User: The target is an SCP2 domain-containing protein from Bacillota.

Target sequence: MTIAELLEKLKAQIAANPAKIANLKATYQFELTGEGGGTYHAVFDNGQYKIGEGPVENPGCTITMATSDFFALMERKLNPMAAFMSGKLKIRGDMGQAMKLHQLFS

Starting antibody Fv, numbered sequentially along each chain: VH: QVQLVQSGAEVKKPGSSVKVSCKASGGTLTNVLVSWVRQAPGQGLEYLGWIDPDEGETKYNEKFKGRVTITADKSTSTAYMELSSLRSEDTAVYYCAREDDYFFLLESDFYWGQGTMVTVSS VL: DVVMTQSPLSLPVTLGQPASISCRSSQSLLPNKEITLEYWFQQRPGQSPRRLIYKGSIRASGVPDRFSGSGSGTDFTLKISRVEAEDVGVYYCMQMSRGTITFGQGTKLEIK

Folding the sequences together gives this model.
């Protein structure tokens, strides 16, 4: 799976159920390391969103993972709590925004 | 409803080992984190370590390095904690606890077992 | 490693009055606003601990709405808006961080 494929899936899920982001106000930065990775941002503003490459100014929540671990997490092959406790999943910034990520990926 | 059922109380001599079991009932040990915590009489809670039963990854409290081994058997949905070189200070109730988190810090249940009293006396 | 300091350690409260328990972490040893997970547990006499609050402010299933949690990171708080007789017990804060789990010392809540 590639980042482009993941983004297409996410956009399709939002289009199929816009309620997922209706109450979401957050700015995320994703720092994916290793092969196929990169830095990405996603900005949500109560039903509207923008996803792009590169960093964003003053992200509310920054997520850092190896790209392969991120795909395993999205495919439910990696335990999120174990990843957090082992350091595979690093989260910086606002806990409230971090917790809202389930609205996007559920 | 998931329940954690621990093995029975044990009386041990100093220098020996104890192995406490923790069986998940009404669920499995997939996609969970299992932690072990102890409480000496009249004292607070003290973390021992955790295991990811799916991958077998463990992490231990440095205080207990070399004396604690945590394992899991997915086929029986049972986690184990073994404490070696027992001392009288290891007299405590030993608890297992599990945390489910299926997707990116989603809400999950967090359950404690009933506790296992381990008494170390000469 | 992280050290958790809980205050007060003894909390006598008049029935029906509010109570507040604070927890402070030596999280300054962790860099750059890394997220930690904060929990509150209640242990009634002779029982296993039970979860009251997880992830800082989320009330666990079956916990009355008189319990609330606030704060995160280095300073977080459990509040009981009106203490009832069934609230007697010891309250523990806990913080999960990268690589470790740390408990506060406990606060013994008693009805005066």
């Amino acid at each position: 799976m590639t980042i482009a494929e993941l983004l297409e899936k996410l956009k399709a899920q939002i289009a199929a159920n816009p309620a997922k982001i209706a109450n979401l106000k957050a700015t995320y930065q994703f720092e994916l390391t290793g092969e196929g990775g990169g830095t990405y941002h996603a900005v949500f503003d109560n039903g509207q969103y923008k996803i792009g490459e590169g960093p964003v100014e003053n992200p509310g929540c920054t997520i850092t993972m190896a790209t392969s671990d991120f795909f395993a997490l999205m495919e439910r092959k990696l335990n999120p709590m174990a990843a957090f406790m082992s350091g595979k999943l690093k989260i910086r910034g606002d806990m409230g925004q971090a917790m809202k990520l389930h609205q996007l990926f559920s | 409803q998931v329940q954690l059922v621990q093995s029975g109380a044990e009386v041990k001599k100093p220098g020996s080992s104890v192995k406490v079991s923790c069986k998940a009932s009404g669920g499995t040990l997939t996609n969970v984190l299992v932690s072990w915590v102890r409480q000496a009489p009249g004292q607070g809670l003290e973390y021992l370590g955790w295991i990811d039963p799916d991958e077998g990854e463990t992490k231990y409290n440095e205080k207990f390095k070399g004396r604690v081994t945590i394992t899991a058997d997915k086929s029986t949905s049972t986690a184990y904690m073994e404490l070696s070189s027992l001392r009288s200070e290891d007299t405590a109730v030993y608890y297992c606890a599990r945390e489910d988190d299926y997707f990116f810090l989603l809400e999950s249940d967090f359950y404690w077992g009933q506790g296992t009293m381990v008494t170390v006396s000469s | 490693d992280v050290v958790m300091t809980q205050s007060p350690l003894s909390l006598p409260v008049t029935l029906g009055q509010p109570a507040s328990i604070s927890c402070r972490s030596s999280q300054s040893l962790l860099p750059n606003k890394e997220i930690t997970l904060e929990y509150w547990f209640q242990q009634r006499p002779g029982q296993s601990p039970r979860r009251l609050i997880y992830k800082g402010s989320i009330r666990a299933s079956g916990v009355p709405d008189r319990f609330s949690g606030s704060g995160s990171g280095t300073d977080f708080t459990l509040k009981i808006s009106r203490v009832e007789a069934e609230d007697v017990g010891v309250y523990y804060c806990m913080q999960m961080s990268r690589g470790t789990i740390t408990f506060g010392q406990g606060t013994k809540l008693e009805i005066k």

Expert: All structures and binding outcomes here are computer predictions, not measurements.

User: Round 1 swaps heavy F to L at position 103, light K to W at 33 and light T to L at 100. Is this a stronger or weaker binder than the parent sequence?

Expert: A far weaker one, by prediction. In CDR-H3, heavy 103 leaves target M74, R76 and F105 for P80, M81, F84 and I91. Light 33 trades its backbone hydrogen bond with target G93 for packing against R92, while light 100 stays peripheral. No single swap can be blamed.

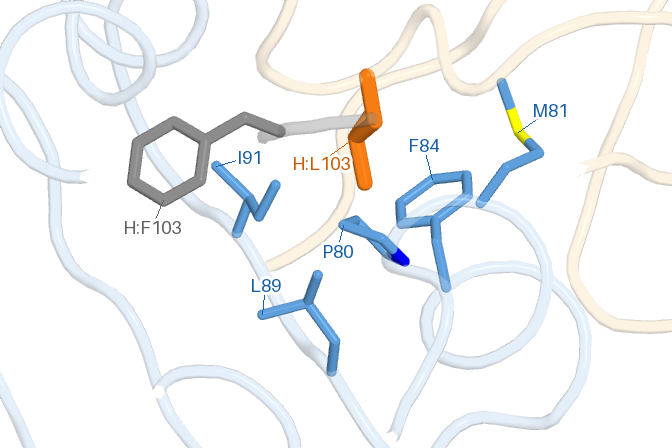
Heavy F to L at position 103 near target P80, M81 and F84, with the old binder overlaid on the new pose: old side chain gray, new orange, target blue. Here and below, any dashes link polar atoms that lie close in one sampled model; the text counts only contacts that most of the models share.

User: Round 2 swaps heavy L to F at position 105. Is that a help, a hindrance or neither?

Expert: Neither, in the predictions, so the parent sequence stays. Both side chains rest against target I91, suggesting that this CDR-H3 site accepts a larger hydrophobic group without profiting from it.

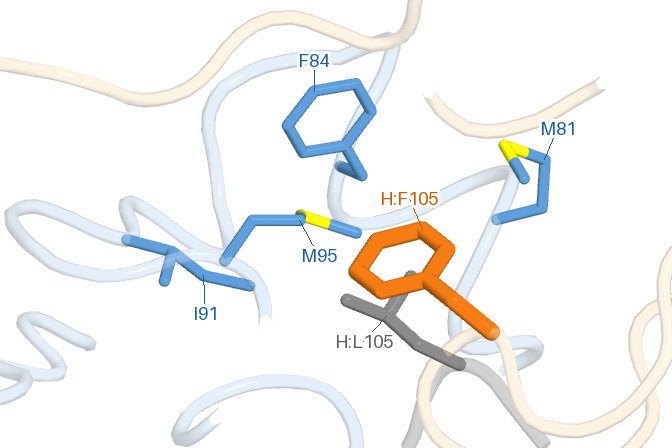
Heavy L to F at position 105, with target M81, F84, I91 and M95.

User: Consider round 3: heavy L to M at position 33, heavy F to E at 103 and light I to Y at 35. Does it raise, lower or preserve binding?

Expert: It lowers predicted binding sharply. Light 35, in CDR-L1, loses its backbone hydrogen bond with target I91, as does light K33 with target G93. Heavy 103 shifts to target H102, and heavy 33 adds target M85. Disrupted backbone pairing is a plausible cause, though the swaps are not separated.

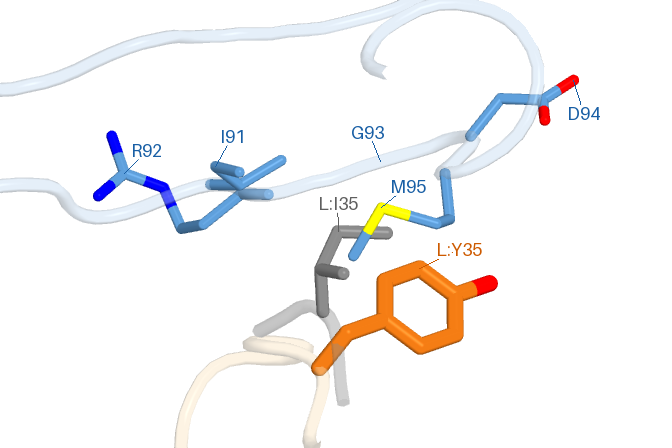
Light I to Y at position 35, with target I91, G93 and M95.

User: Round 4 makes light swaps E to W at position 34, I to Y at 35 and M to T at 96. What is the expected affinity change?

Expert: A large predicted decrease. In the parent sequence, light E34 touches target R92, light I35 lies against target I91, R92 and M95, and light M96 meets target M81 and M85. The variant cannot be placed reliably, so its contacts are unknown.

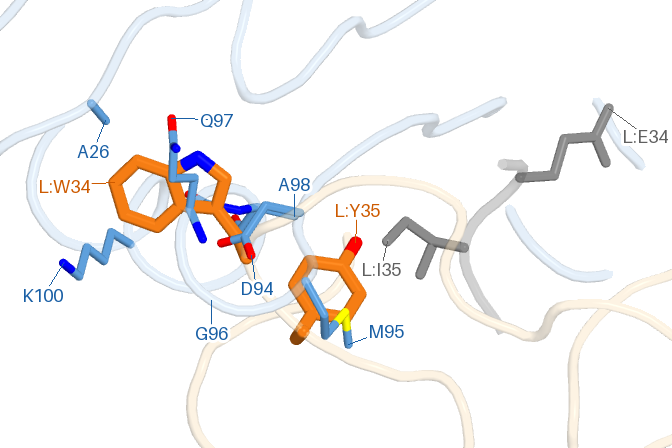
Light I to Y at position 35 and E to W at 34, overlaid on the earlier pose near target D94, M95 and Q97.

User: Round 5 swaps only light I to F at position 35. How does it compare with the parent sequence?

Expert: It falls far short in predicted affinity and has no dependable bound structure. Isoleucine packs against the target strand at I91 and R92 while bonding to its backbone, and a ring may be too bulky for that close approach.

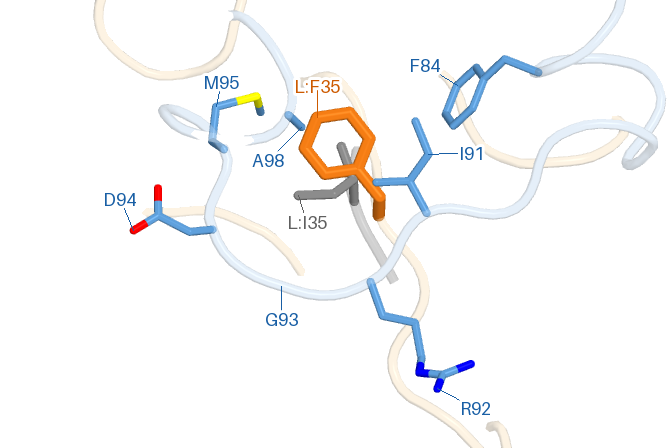
Light I to F at position 35, with target F84, I91, R92 and M95.

User: Round 6 swaps heavy F to Y at position 103. Stronger or weaker?

Expert: Neither; modelled binding is about equal, and the swap is not kept. Tyrosine retains target R76 but gives up M74 and F105, which suggests those hydrophobic contacts are dispensable.

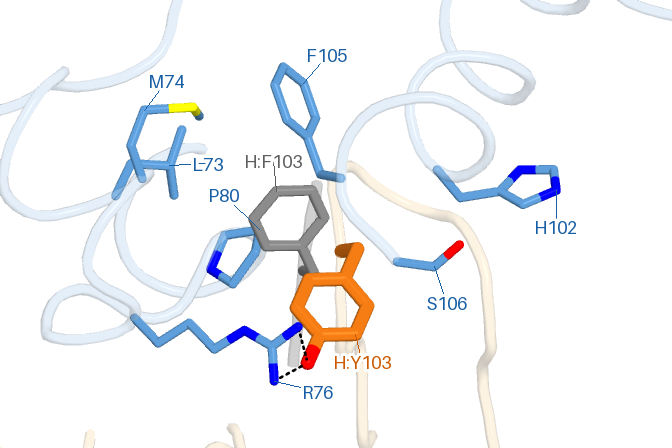
Heavy F to Y at position 103, with target M74, R76 and F105.

User: Round 7 swaps heavy N to T at position 31, heavy L to Y at 33 and light T to F at 36. What is your verdict?

Expert: A major hindrance to predicted binding. In CDR-H1, heavy 31 gains a backbone hydrogen bond to target N79, and heavy 33 exchanges target A82 for M85 while keeping M81. Light 36 only grazes the target either way. These contacts do not explain so large a loss.

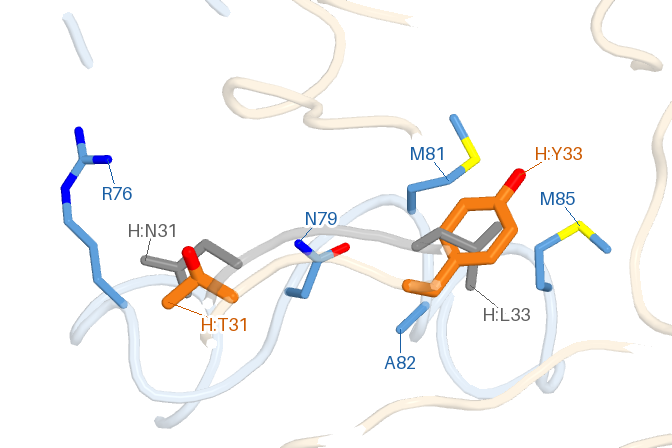
Heavy L to Y at position 33 and N to T at 31, with target N79, M81, A82 and M85.

User: Consider round 8: heavy D to S at position 52, heavy E to D at 99 and light L to F at 37. What happens to binding?

Expert: It is predicted to be preserved, and the parent sequence stays. The shorter heavy 52 and 99 side chains largely let go of target A82 and M81, respectively. Light 37 keeps target M81 and F84 but loses M95. New packing, of heavy L33 with target M85 and heavy E55 with target L78, may compensate.

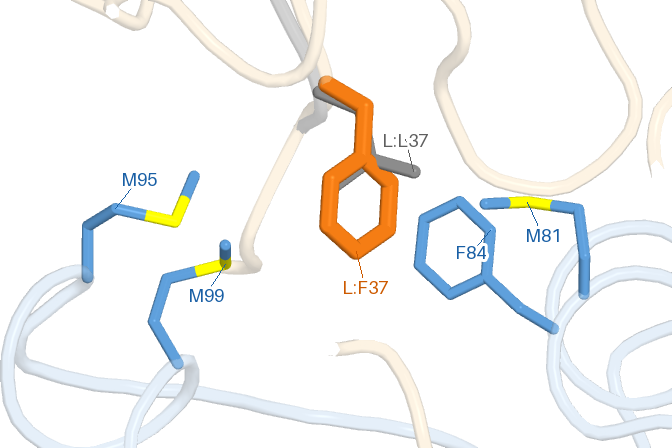
Light L to F at position 37, with target M81, F84 and M95.

User: Round 9 swaps light I to T at position 35. What affinity change is expected?

Expert: A predicted decrease. Threonine keeps the backbone pairing with target I91, adds a hydrogen bond there and still touches M95, but no longer packs against I91 or R92. The polar bond apparently cannot replace isoleucine's hydrophobic surface.

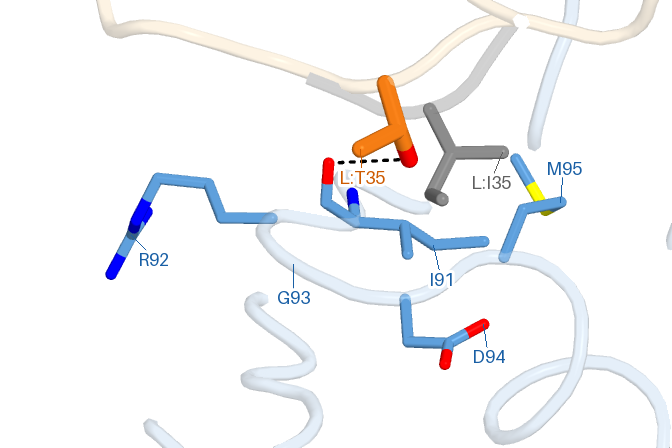
Light I to T at position 35, with target I91, R92 and M95.

User: How does round 10, light I to W at position 35, compare with the parent sequence?

Expert: Its computed affinity falls far short, and no trustworthy pose emerges. The broad indole ring probably cannot fit where isoleucine nestles between target I91, R92 and M95.

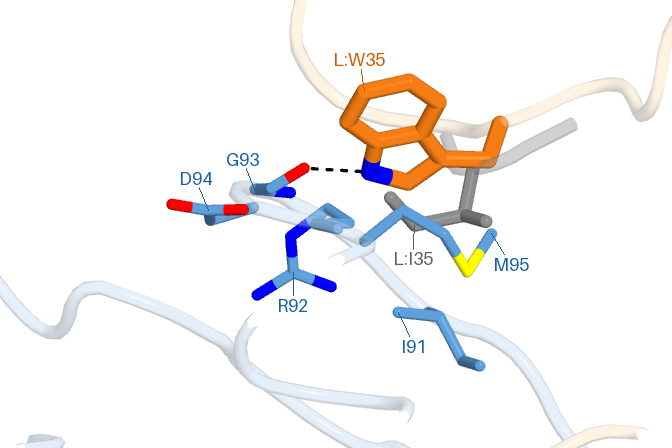
Light I to W at position 35, with target I91, R92 and M95.

User: Round 11 swaps light I to Y at position 35 on its own. Is the binder stronger or weaker?

Expert: Much weaker, by prediction, with too uncertain a pose to say what replaces the contacts around target I91. This swap alone could therefore account for the losses in rounds 3 and 4, though that does not clear its companions.

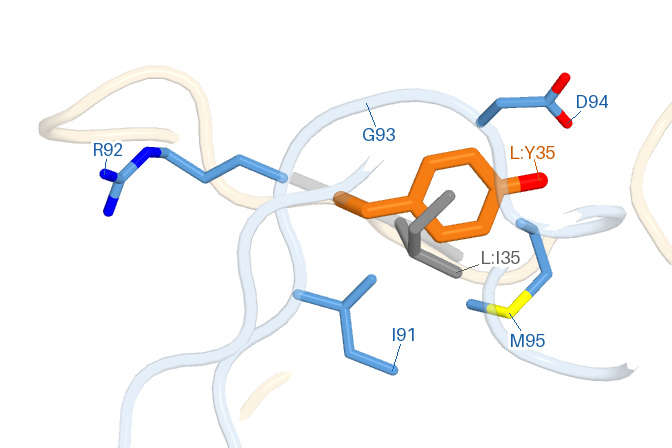
Light I to Y at position 35, with target I91, R92 and M95.

User: Round 12 swaps heavy L to Q at position 33, heavy F to M at 104 and light K to N at 55. Help, hindrance or neither?

Expert: A predicted hindrance. Heavy 104 goes from a hydrophobic cluster of target I63, L73, M74 and L101 to just L89 and L101. Heavy 33 loses target A82, and light 55 loses target M95. Thinner nonpolar packing at any of these sites could be responsible.

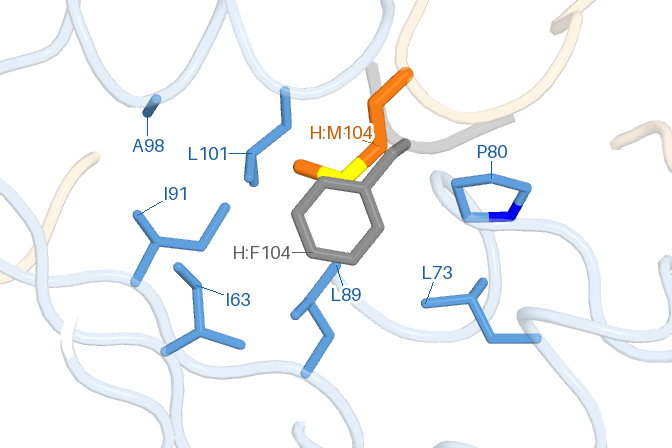
Heavy F to M at position 104, with target I63, L73, L89 and L101.

User: Consider round 13, heavy N to Q at position 31. Does it raise, lower or preserve binding?

Expert: It preserves modelled binding and is not carried forward. Asparagine only brushes target R76 and N79, and glutamine only N79, so a longer amide seems to offer little here.

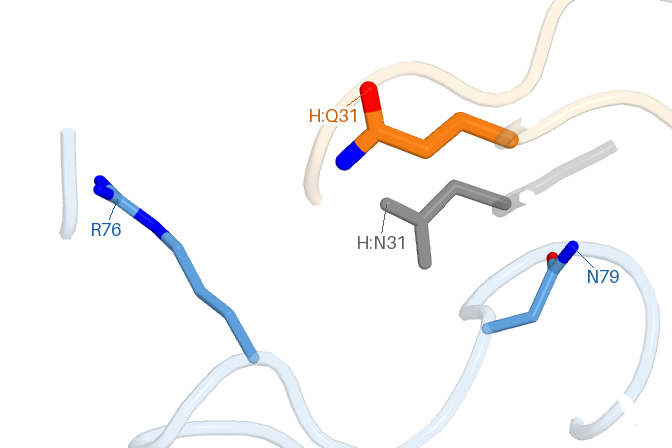
Heavy N to Q at position 31, with target R76 and N79.

User: Round 14 swaps heavy L to G at position 106. What is the expected affinity change?

Expert: A predicted increase, making this the new parent sequence. Leucine leans on target H102, whereas glycine scarcely reaches target M99, and heavy L33 also loses target M81. The contacts do not explain the gain; glycine may relieve crowding or let CDR-H3 bend more favorably.

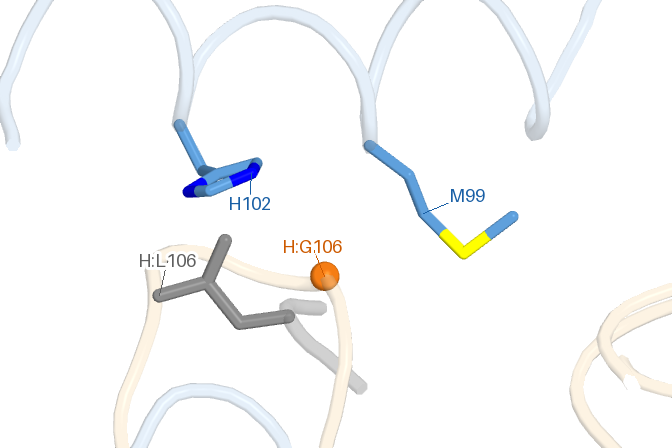
Heavy L to G at position 106, with target M99 and H102.

User: Round 15 swaps heavy F to Y at position 104, light N to F at 32 and light R to M at 98. How does it compare with the new parent sequence?

Expert: It falls far short in the predictions, with no reliable placement. Beforehand, heavy F104 contacts target L73 and L101, light N32 skims target R92, and light R98 meets target G87. Burying a hydroxyl among leucines could be costly, but either light swap might matter as much.

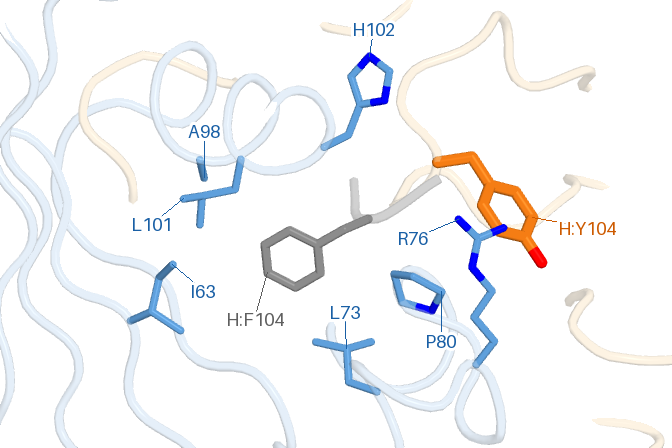
Heavy F to Y at position 104, overlaid on the earlier pose near target I63, L73 and L101.

User: Round 16 swaps heavy L to F at position 33, heavy F to K at 103 and light L to Q at 29. Stronger or weaker?

Expert: Stronger, by prediction, and all three swaps enter the parent sequence. Heavy 33 extends from target A82 alone to M81, A82 and M85. Heavy 103 goes from packing against target H102 and S106 to only glancing contacts, and light 29 has no lasting contact either way. Heavy N31 also gains a hydrogen bond to target N79, and light N32 settles against target R92. Aromatic rings pair well with methionines, so heavy F33 may contribute, but its effect is not isolated.

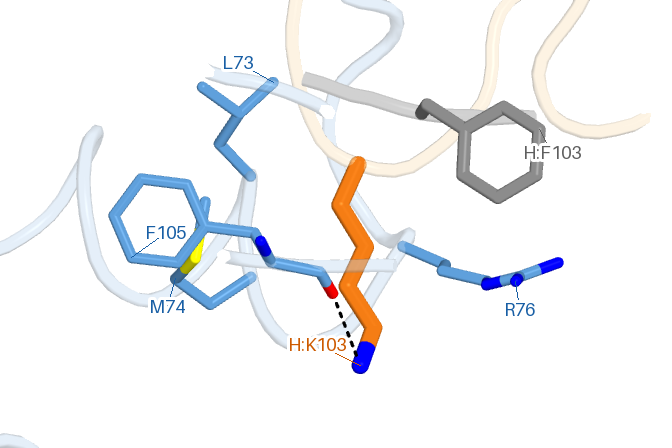
Heavy F to K at position 103 near target L73, M74, R76 and F105, with the old binder overlaid on the new pose.

User: Round 17 swaps light K to I at position 55. Does it help or hinder?

Expert: It hinders predicted binding and is dropped. This CDR-L2 residue touches target M99 either way, while light R98 loses target G87. Lysine's reach or charge may matter, but the contacts give no clear explanation.

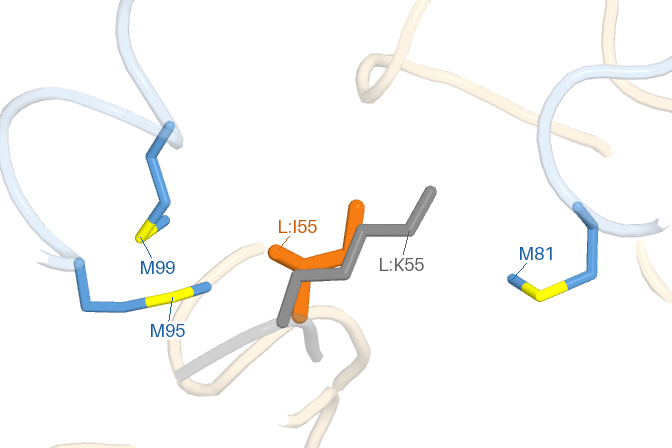
Light K to I at position 55, with target M81, M95 and M99.

User: Which design is best overall, and what does this target want from a binder?

Expert: The round 16 design, predicted to bind far better than the start. It carries heavy L to F at position 33, F to K at 103 and L to G at 106, plus light L to Q at 29.

Its sequence: VH: QVQLVQSGAEVKKPGSSVKVSCKASGGTLTNVFVSWVRQAPGQGLEYLGWIDPDEGETKYNEKFKGRVTITADKSTSTAYMELSSLRSEDTAVYYCAREDDYKFLGESDFYWGQGTMVTVSS VL: DVVMTQSPLSLPVTLGQPASISCRSSQSQLPNKEITLEYWFQQRPGQSPRRLIYKGSIRASGVPDRFSGSGSGTDFTLKISRVEAEDVGVYYCMQMSRGTITFGQGTKLEIK

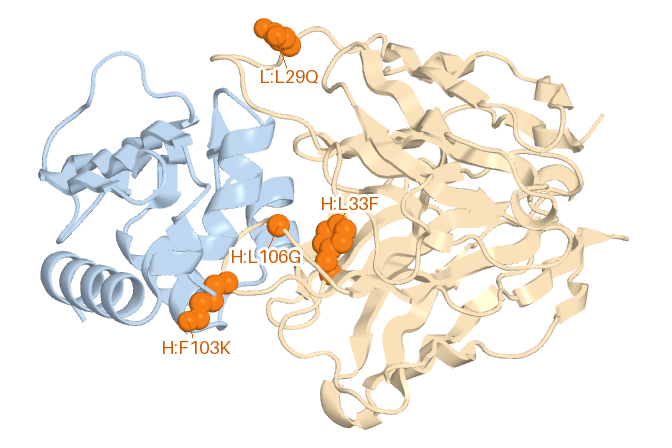
The final complex, with the target pale blue, the binder pale orange and side chains that differ from the start as orange spheres.

The predictions favor backbone pairing surrounded by hydrophobic packing. Light I35, K33 and G99 bond to the backbone of target I91, G93 and M85, respectively. The clearest preference is for isoleucine at light 35, where threonine weakens predicted binding and aromatic rings weaken it greatly.

In CDR-H3, they favor nonpolar side chains at heavy 104 and 105: phenylalanine against target I63, L73, L89, L101 and F105, followed by leucine or phenylalanine. Glycine at heavy 106 is the only improvement seen in isolation, and heavy 103 need not be aromatic.

Target M81 and M85 are covered by a largely hydrophobic patch that includes heavy F33 and W50 and light L37, M96 and I101. The support for heavy F33 comes from a combined swap, and tyrosine there appears in a much poorer variant, so it may not extend to other rings.

The predictions favor avoiding bulky or polar replacements at light 35 and isoleucine at light 55, and, less certainly, leaving heavy F104 and light K33 alone.